The binder covers a face of an Agenet domain-containing protein where aromatic side chains spread across a set of strands, bordered by loops and acidic residues.

Target: MDFQKGDEVEVESGELGFIGSYYEATIISSIGTSRYKVNYKTLLTEDESELLEEIVTPSRVRPIPPHIANPVGDFNLYDGIDVFDNDGWWFGFIYGNIEFDYIVYFPTTDEELKYPPDVLRTHQEWTYKGK

Starting design, an 86-residue helical minibinder: MKKRKDPTKEELDALIEGERVMEEELEYKDLRRNGLLNEEDEKRREELSKQFKEYLETRMKIREQFEPEEFKKIMKEAREELKKQQ

Predicted starting complex, target first:
Amino acid sequence: MDFQKGDEVEVESGELGFIGSYYEATIISSIGTSRYKVNYKTLLTEDESELLEEIVTPSRVRPIPPHIANPVGDFNLYDGIDVFDNDGWWFGFIYGNIEFDYIVYFPTTDEELKYPPDVLRTHQEWTYKGK
Amino acid sequence: MKKRKDPTKEELDALIEGERVMEEELEYKDLRRNGLLNEEDEKRREELSKQFKEYLETRMKIREQFEPEEFKKIMKEAREELKKQQ
Repeated sequence: MDFQKGDEVEVESGELGFIGSYYEATIISSIGTSRYKVNYKTLLTEDESELLEEIVTPSRVRPIPPHIANPVGDFNLYDGIDVFDNDGWWFGFIYGNIEFDYIVYFPTTDEELKYPPDVLRTHQEWTYKGK
Repeated sequence: MKKRKDPTKEELDALIEGERVMEEELEYKDLRRNGLLNEEDEKRREELSKQFKEYLETRMKIREQFEPEEFKKIMKEAREELKKQQ
């Protein structure tokens, strides 16, 4: 899939401990045939003066996942999910619930944290199809 | 509430093996995202994903028997032992 200037996308973190995490961004331009320049929706530069821009390989970019029409918080134990926190979507697993919140387990950091259902979405896999 | 202090050897071995499975699952997930798995790798990944889900359940059953702080120490030990085996 080729992305065009102005497309809203998600960009996966390139850092080892953050496999499966994504940040929302917009395509600014293609750079040659092998890279995209993106502007993040919420991530800021280190001095917090402006939104971050990055040049990334196409394999790190995906379309915004299709919305699941029934987000009633009917997640099952051990379901893969994404949690929106710290400006990004973080991959984890449903590990319990307390009242109206879910406990989410993050294997990469070995943390169990509590979240309300409105920051959760079904985890959807994406596979880069190179040209 | 009677919480345990030490896992059995069998429980610790299960946690160590489960952590190994988890590391491999995450590596395959990264390769899959990058489009680097062939058909045979995809079959192995499906098997690995099943093992990983089973581990999540086993981990939960063991975790419930310990205070949170004790379980955190047990997992740290399991991960340290896994590193020694690698």

All structures and outcomes here are computed rather than measured, so they are plausible but untested. Each step changes the binder and is compared with the parent, the best design so far.

## Step 1: K29R/R79I

With K29R/R79I, the binder's predicted hold on the target loosens sharply. In the parent, K29 lies against the target's F91, hydrogen-bonds to H123 and forms a salt bridge with E125, while R79 pairs with the target's D110. The variant has no reliable placement. Isoleucine removes a charge and arginine reshapes one, and either could be responsible.

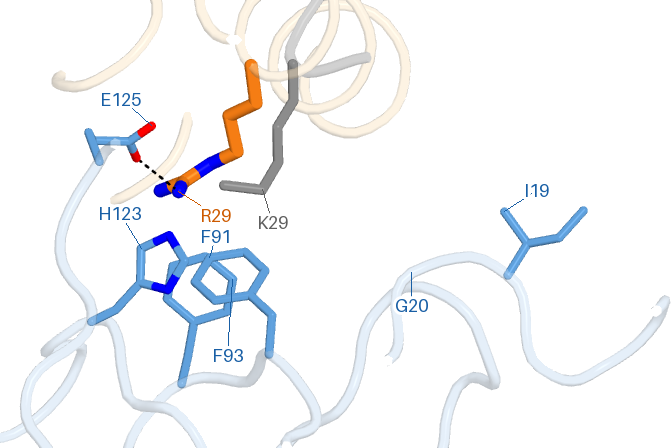
K29R near target F91, H123 and E125, with the old side chain gray, the new one orange and target residues blue. Only one of the repeated predictions is pictured each time, with dashes for its possible hydrogen bonds; a bond that most other predictions lack is treated as absent in the text.

## Step 2: N34S/L56F

Following N34S/L56F, the modelled complex shows severely impaired binding. N34 hydrogen-bonds to the target's S59, and L56 nestles among the target's Y78, F93, Y95 and Y105. Phenylalanine may be too bulky for that aromatic cluster, though the new geometry is uncertain and serine may share the blame.

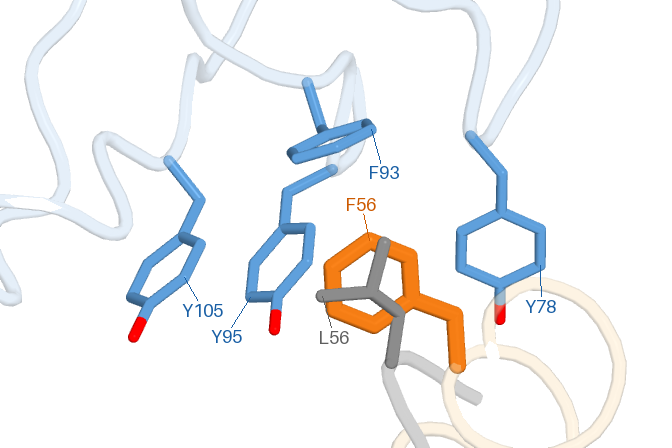
L56F among target Y78, F93, Y95 and Y105.

## Step 3: F52Y

In silico, F52Y should greatly lower affinity. F52, on the binder's second helix, rests against the target's F93 and P107. One added hydroxyl leaves no convincing bound arrangement, suggesting that this nonpolar spot lacks either room or a partner for it.

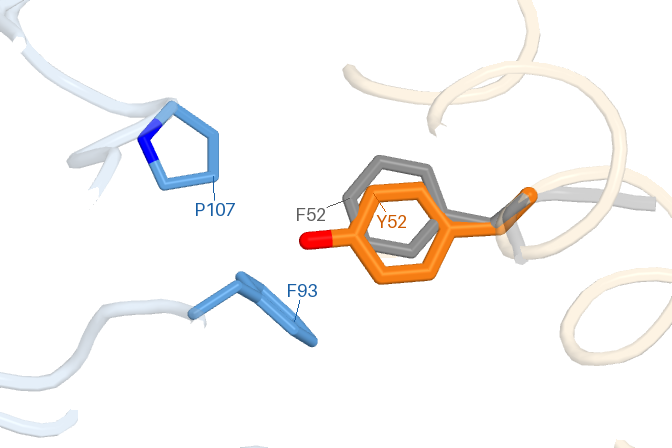
F52Y overlaid on the parent's pose, with target F93 and P107.

## Step 4: N34T/R59E

N34T/R59E appears highly detrimental to predicted binding. R59 hydrogen-bonds to the target's Y95 and Y105 and forms salt bridges with D110 and E112. Those acids would probably repel glutamate, but the variant cannot be placed with confidence, and threonine may also disturb N34's hydrogen bond.

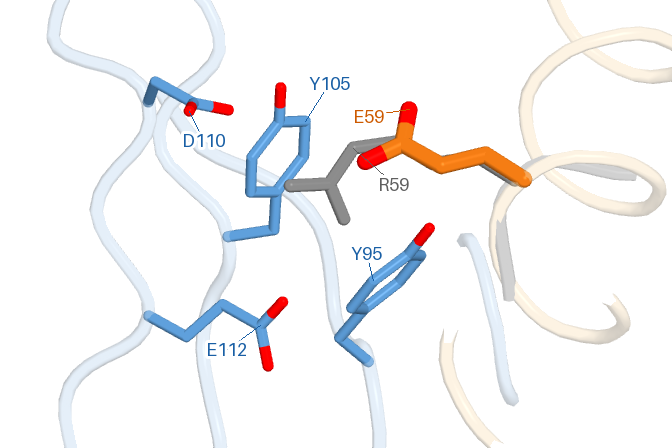
R59E overlaid on the parent's pose, with target Y95, Y105, D110 and E112.

## Step 5: K29G

Against the target, K29G is expected to make for a much worse binder. No dependable complex emerges. Glycine gives up both lysine's hydrocarbon stem, which covers the target's F91, and its charged tip. It may also destabilize the first helix.

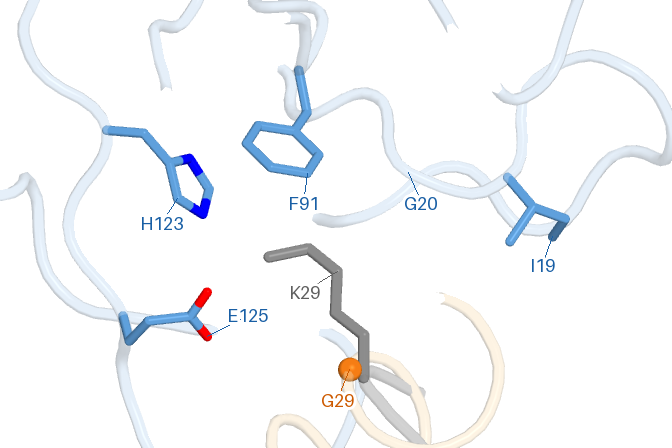
K29G beside target F91, H123 and E125.

## Step 6: L26I/R79H

With L26I/R79H, the computed grip weakens drastically, leaving the binder's position unclear. L26 only grazes the target's I19 and T108. Histidine, shorter than arginine and usually neutral, probably cannot keep R79's salt bridge, although isoleucine's branched side chain could also suit the helix poorly.

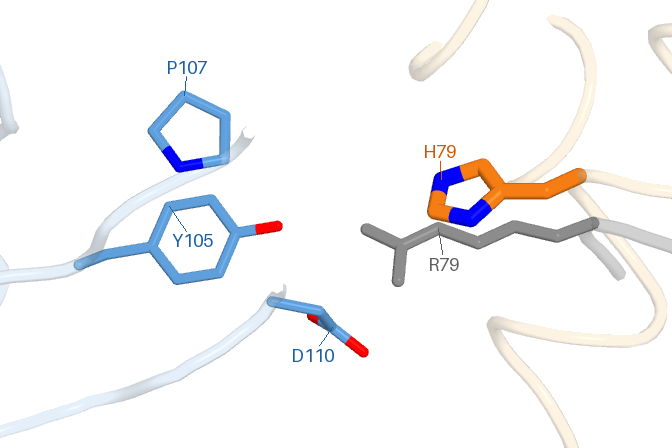
R79H near target Y105, P107 and D110.

## Step 7: R59F

Following R59F, predicted binding is badly impaired, with no clear docking arrangement. A phenyl ring could in principle lie against the target's tyrosines, but it supplies neither arginine's hydrogen bonds nor its charge. Packing alone seems insufficient here.

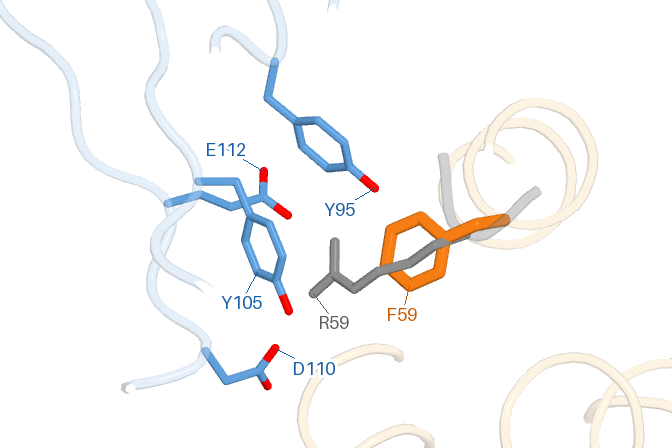
R59F superimposed on the parent's pose, with target Y95, Y105, D110 and E112.

## Step 8: R32L/R59Y

In silico, R32L/R59Y should reduce affinity steeply. Leucine cannot make R32's salt bridge to the target's E125, and tyrosine offers position 59 a hydroxyl but no positive charge. The new contacts are unresolved, but losing attraction to two acidic patches is a plausible cause.

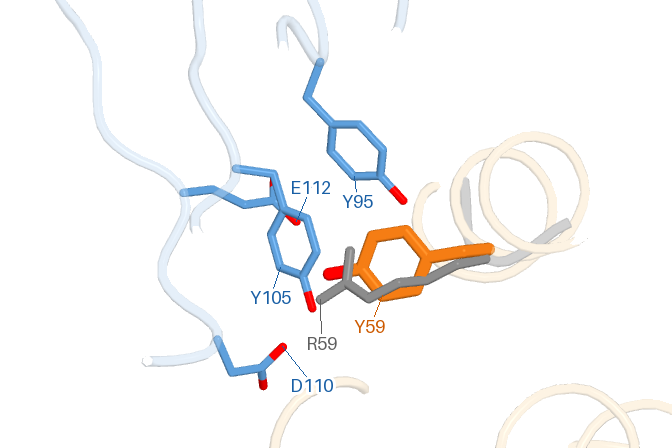
R59Y superimposed on the parent's pose, with target Y95, Y105, D110 and E112.

## Step 9: K29H/E57A

K29H/E57A looks very harmful to modelled binding. Histidine touches the target's I19 and hydrogen-bonds to E12, abandoning F91, H123 and E125. Alanine still meets the target's Y78, as E57 does. Elsewhere, binder R33 and M60 lose backbone hydrogen bonds to the target. The contacts point toward histidine, without clearing alanine.

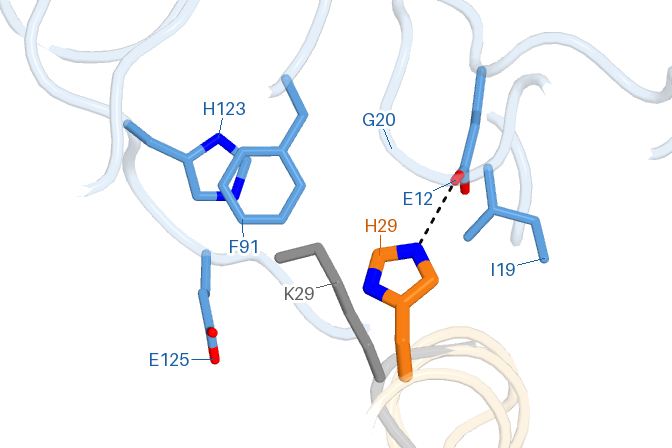
K29H with target E12, I19, F91, H123 and E125.

## Step 10: E25Y

E25Y is predicted to make for a better binder, and it is carried forward into a new parent. Neither side chain at this first-helix position touches the target steadily, and binder R59 loses its hydrogen bond to the target's Y105, so the contacts do not explain the gain. Shedding a negative charge near an acidic surface might help.

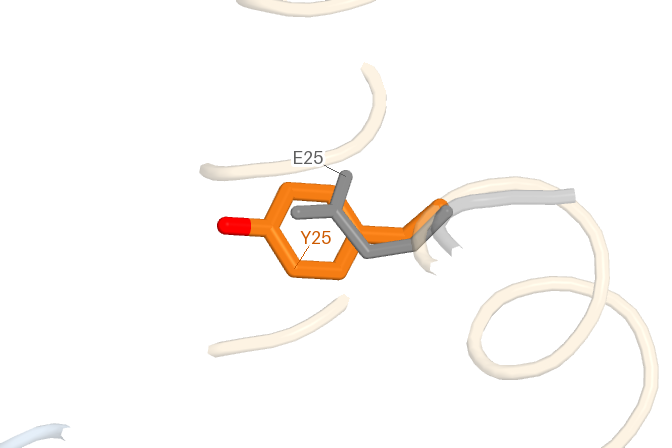
E25Y, with no target residue close enough to draw.

## Step 11: R59K/R79K

With R59K/R79K, the predicted hold becomes far looser, although both charges remain. K59 merely brushes the target's Y95, Y105 and D110, losing both salt bridges. K79 still pairs with the target's D110 but lacks the hydrogen bonds that this parent's R79 makes to Y105 and the P107 backbone. Arginine's reach and broad hydrogen-bonding head seem to matter at one or both positions.

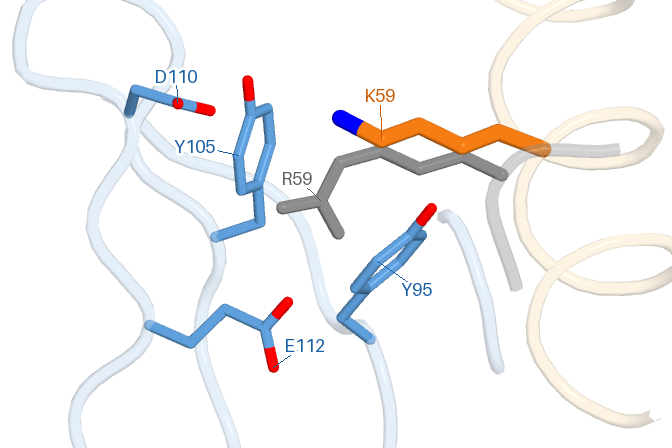
R59K beside target Y95, Y105, D110 and E112.

## Step 12: R45Y/R63K

Following R45Y/R63K, the complex shows improved computed binding, and both changes join the parent. R45 has no lasting target contact, whereas tyrosine hydrogen-bonds to the target's E125. K63 keeps the salt bridge to the target's E112 but gives up arginine's packing against it and Y95. The added hydrogen bond is an appealing explanation, though neither change is tested alone.

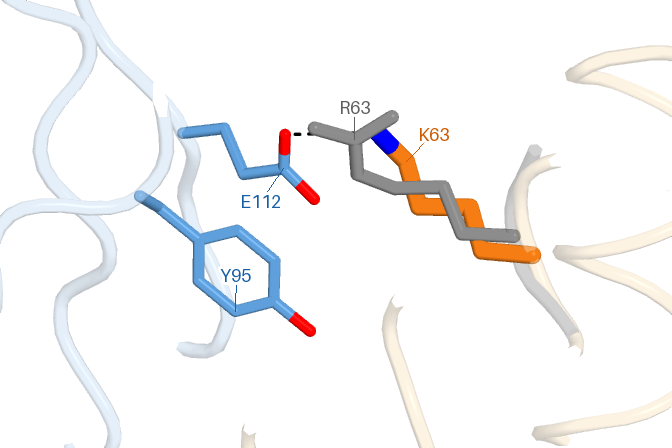
R63K near target Y95 and E112.

## Step 13: K29Q/R59F

In silico, K29Q/R59F should cut affinity heavily. It removes the charges that pair K29 with the target's E125 and R59 with the target's D110 and E112. No trustworthy pose results, as with R59F alone, so glutamine's own effect is unknown.

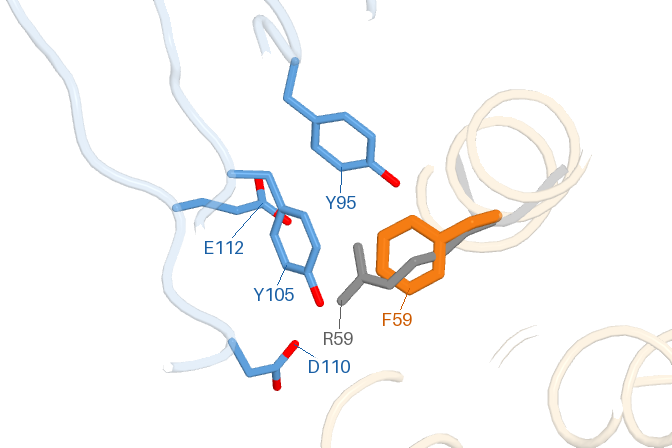
R59F laid onto the parent's pose, with target Y95, Y105, D110 and E112.

## Step 14: N34Q/M60R

N34Q/M60R appears beneficial to predicted binding, and the pair is kept. M60 contacts only the target's Y95. Arginine preserves that packing and backbone hydrogen bond, extends across the target's L77 and Y78, and adds a hydrogen bond to the Y95 backbone. Position 34 only skims the target before and after. Elsewhere, binder Y25 settles against target F91, and binder K29 against target I19. The contacts suggest arginine contributes, but its share is not isolated.

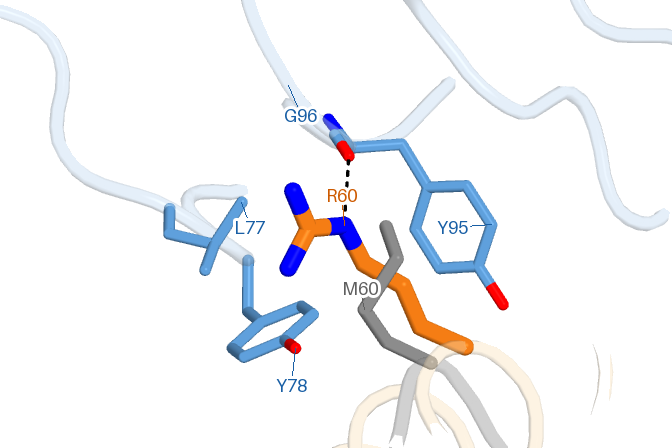
M60R with target L77, Y78, Y95 and G96.

## Step 15: R60E/K63R

Against the target, R60E/K63R is expected to make for a worse binder. Glutamate loses R60's contacts and puts a negative charge near the target's E112. R63 still pairs with that acid, but binder R59 loses both salt bridges. Since earlier parents accommodate R63, glutamate is the likelier culprit.

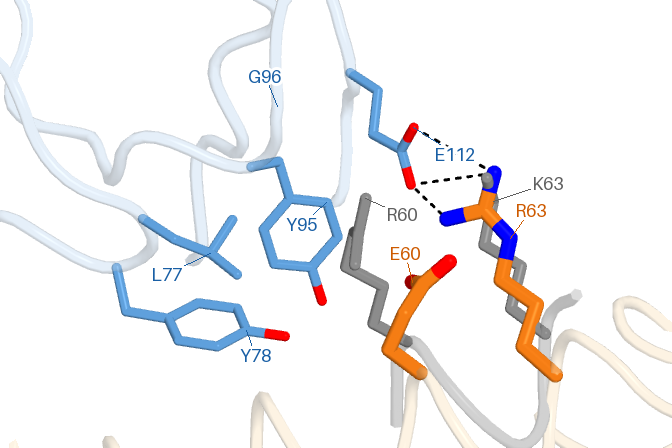
R60E/K63R with target L77, Y78, Y95 and E112.

## Step 16: L56E/K63R

With L56E/K63R, the modelled hold slackens dramatically, and the binder finds no definite seat. Position 63 stays positive, as suits its parent contact with the target's E112. Swapping leucine for a carboxylate within the target's aromatic cluster probably costs more, since burying a charge strips away its water.

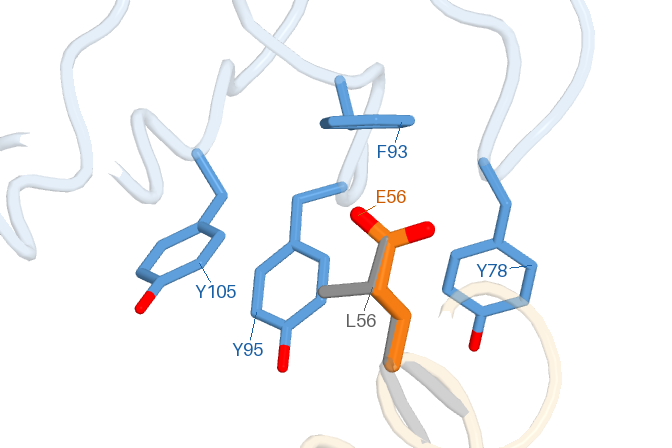
L56E laid onto the parent's pose, with target Y78, F93, Y95 and Y105.

## The best design and what the target wants

The best design comes from step 14 and carries E25Y/N34Q/R45Y/M60R/R63K. Its predicted binding is far better than that of the start.

Final sequence: MKKRKDPTKEELDALIEGERVMEEYLEYKDLRRQGLLNEEDEKRYEELSKQFKEYLETRRKIKEQFEPEEFKKIMKEAREELKKQQ

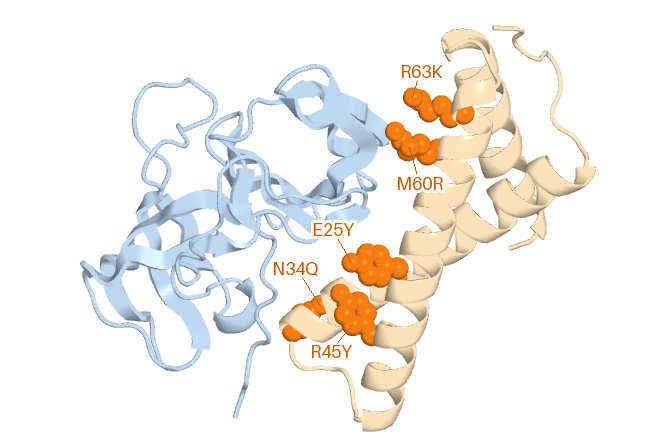
The final complex, with the target pale blue, the binder pale orange and side chains that differ from the start as orange spheres.

The predictions favor a closely fitted nonpolar center on the binder's second helix: F52 against the target's F93 and P107, and L56 within its aromatic cluster.

Around that center, they favor long, positive side chains that both pack and make polar contacts. Binder K29 spans the target's F91, H123 and E125, with binder R32 sharing that acid. Binder R59 engages the target's D110 and E112, which also pair with binder R79 and K63, respectively. The better variants also carry tyrosines at 25 and 45 and arginine at 60, broadening the interface, though only E25Y is tested alone.

They argue against a hydroxyl at 52 and, less directly, against bulk or charge at 56 and acids at 59 or 60. Every variant replacing K29, R59 or R79 is predicted to bind far worse, even when the charge is preserved. Many of those include a second change, but the safest choice is to keep all three.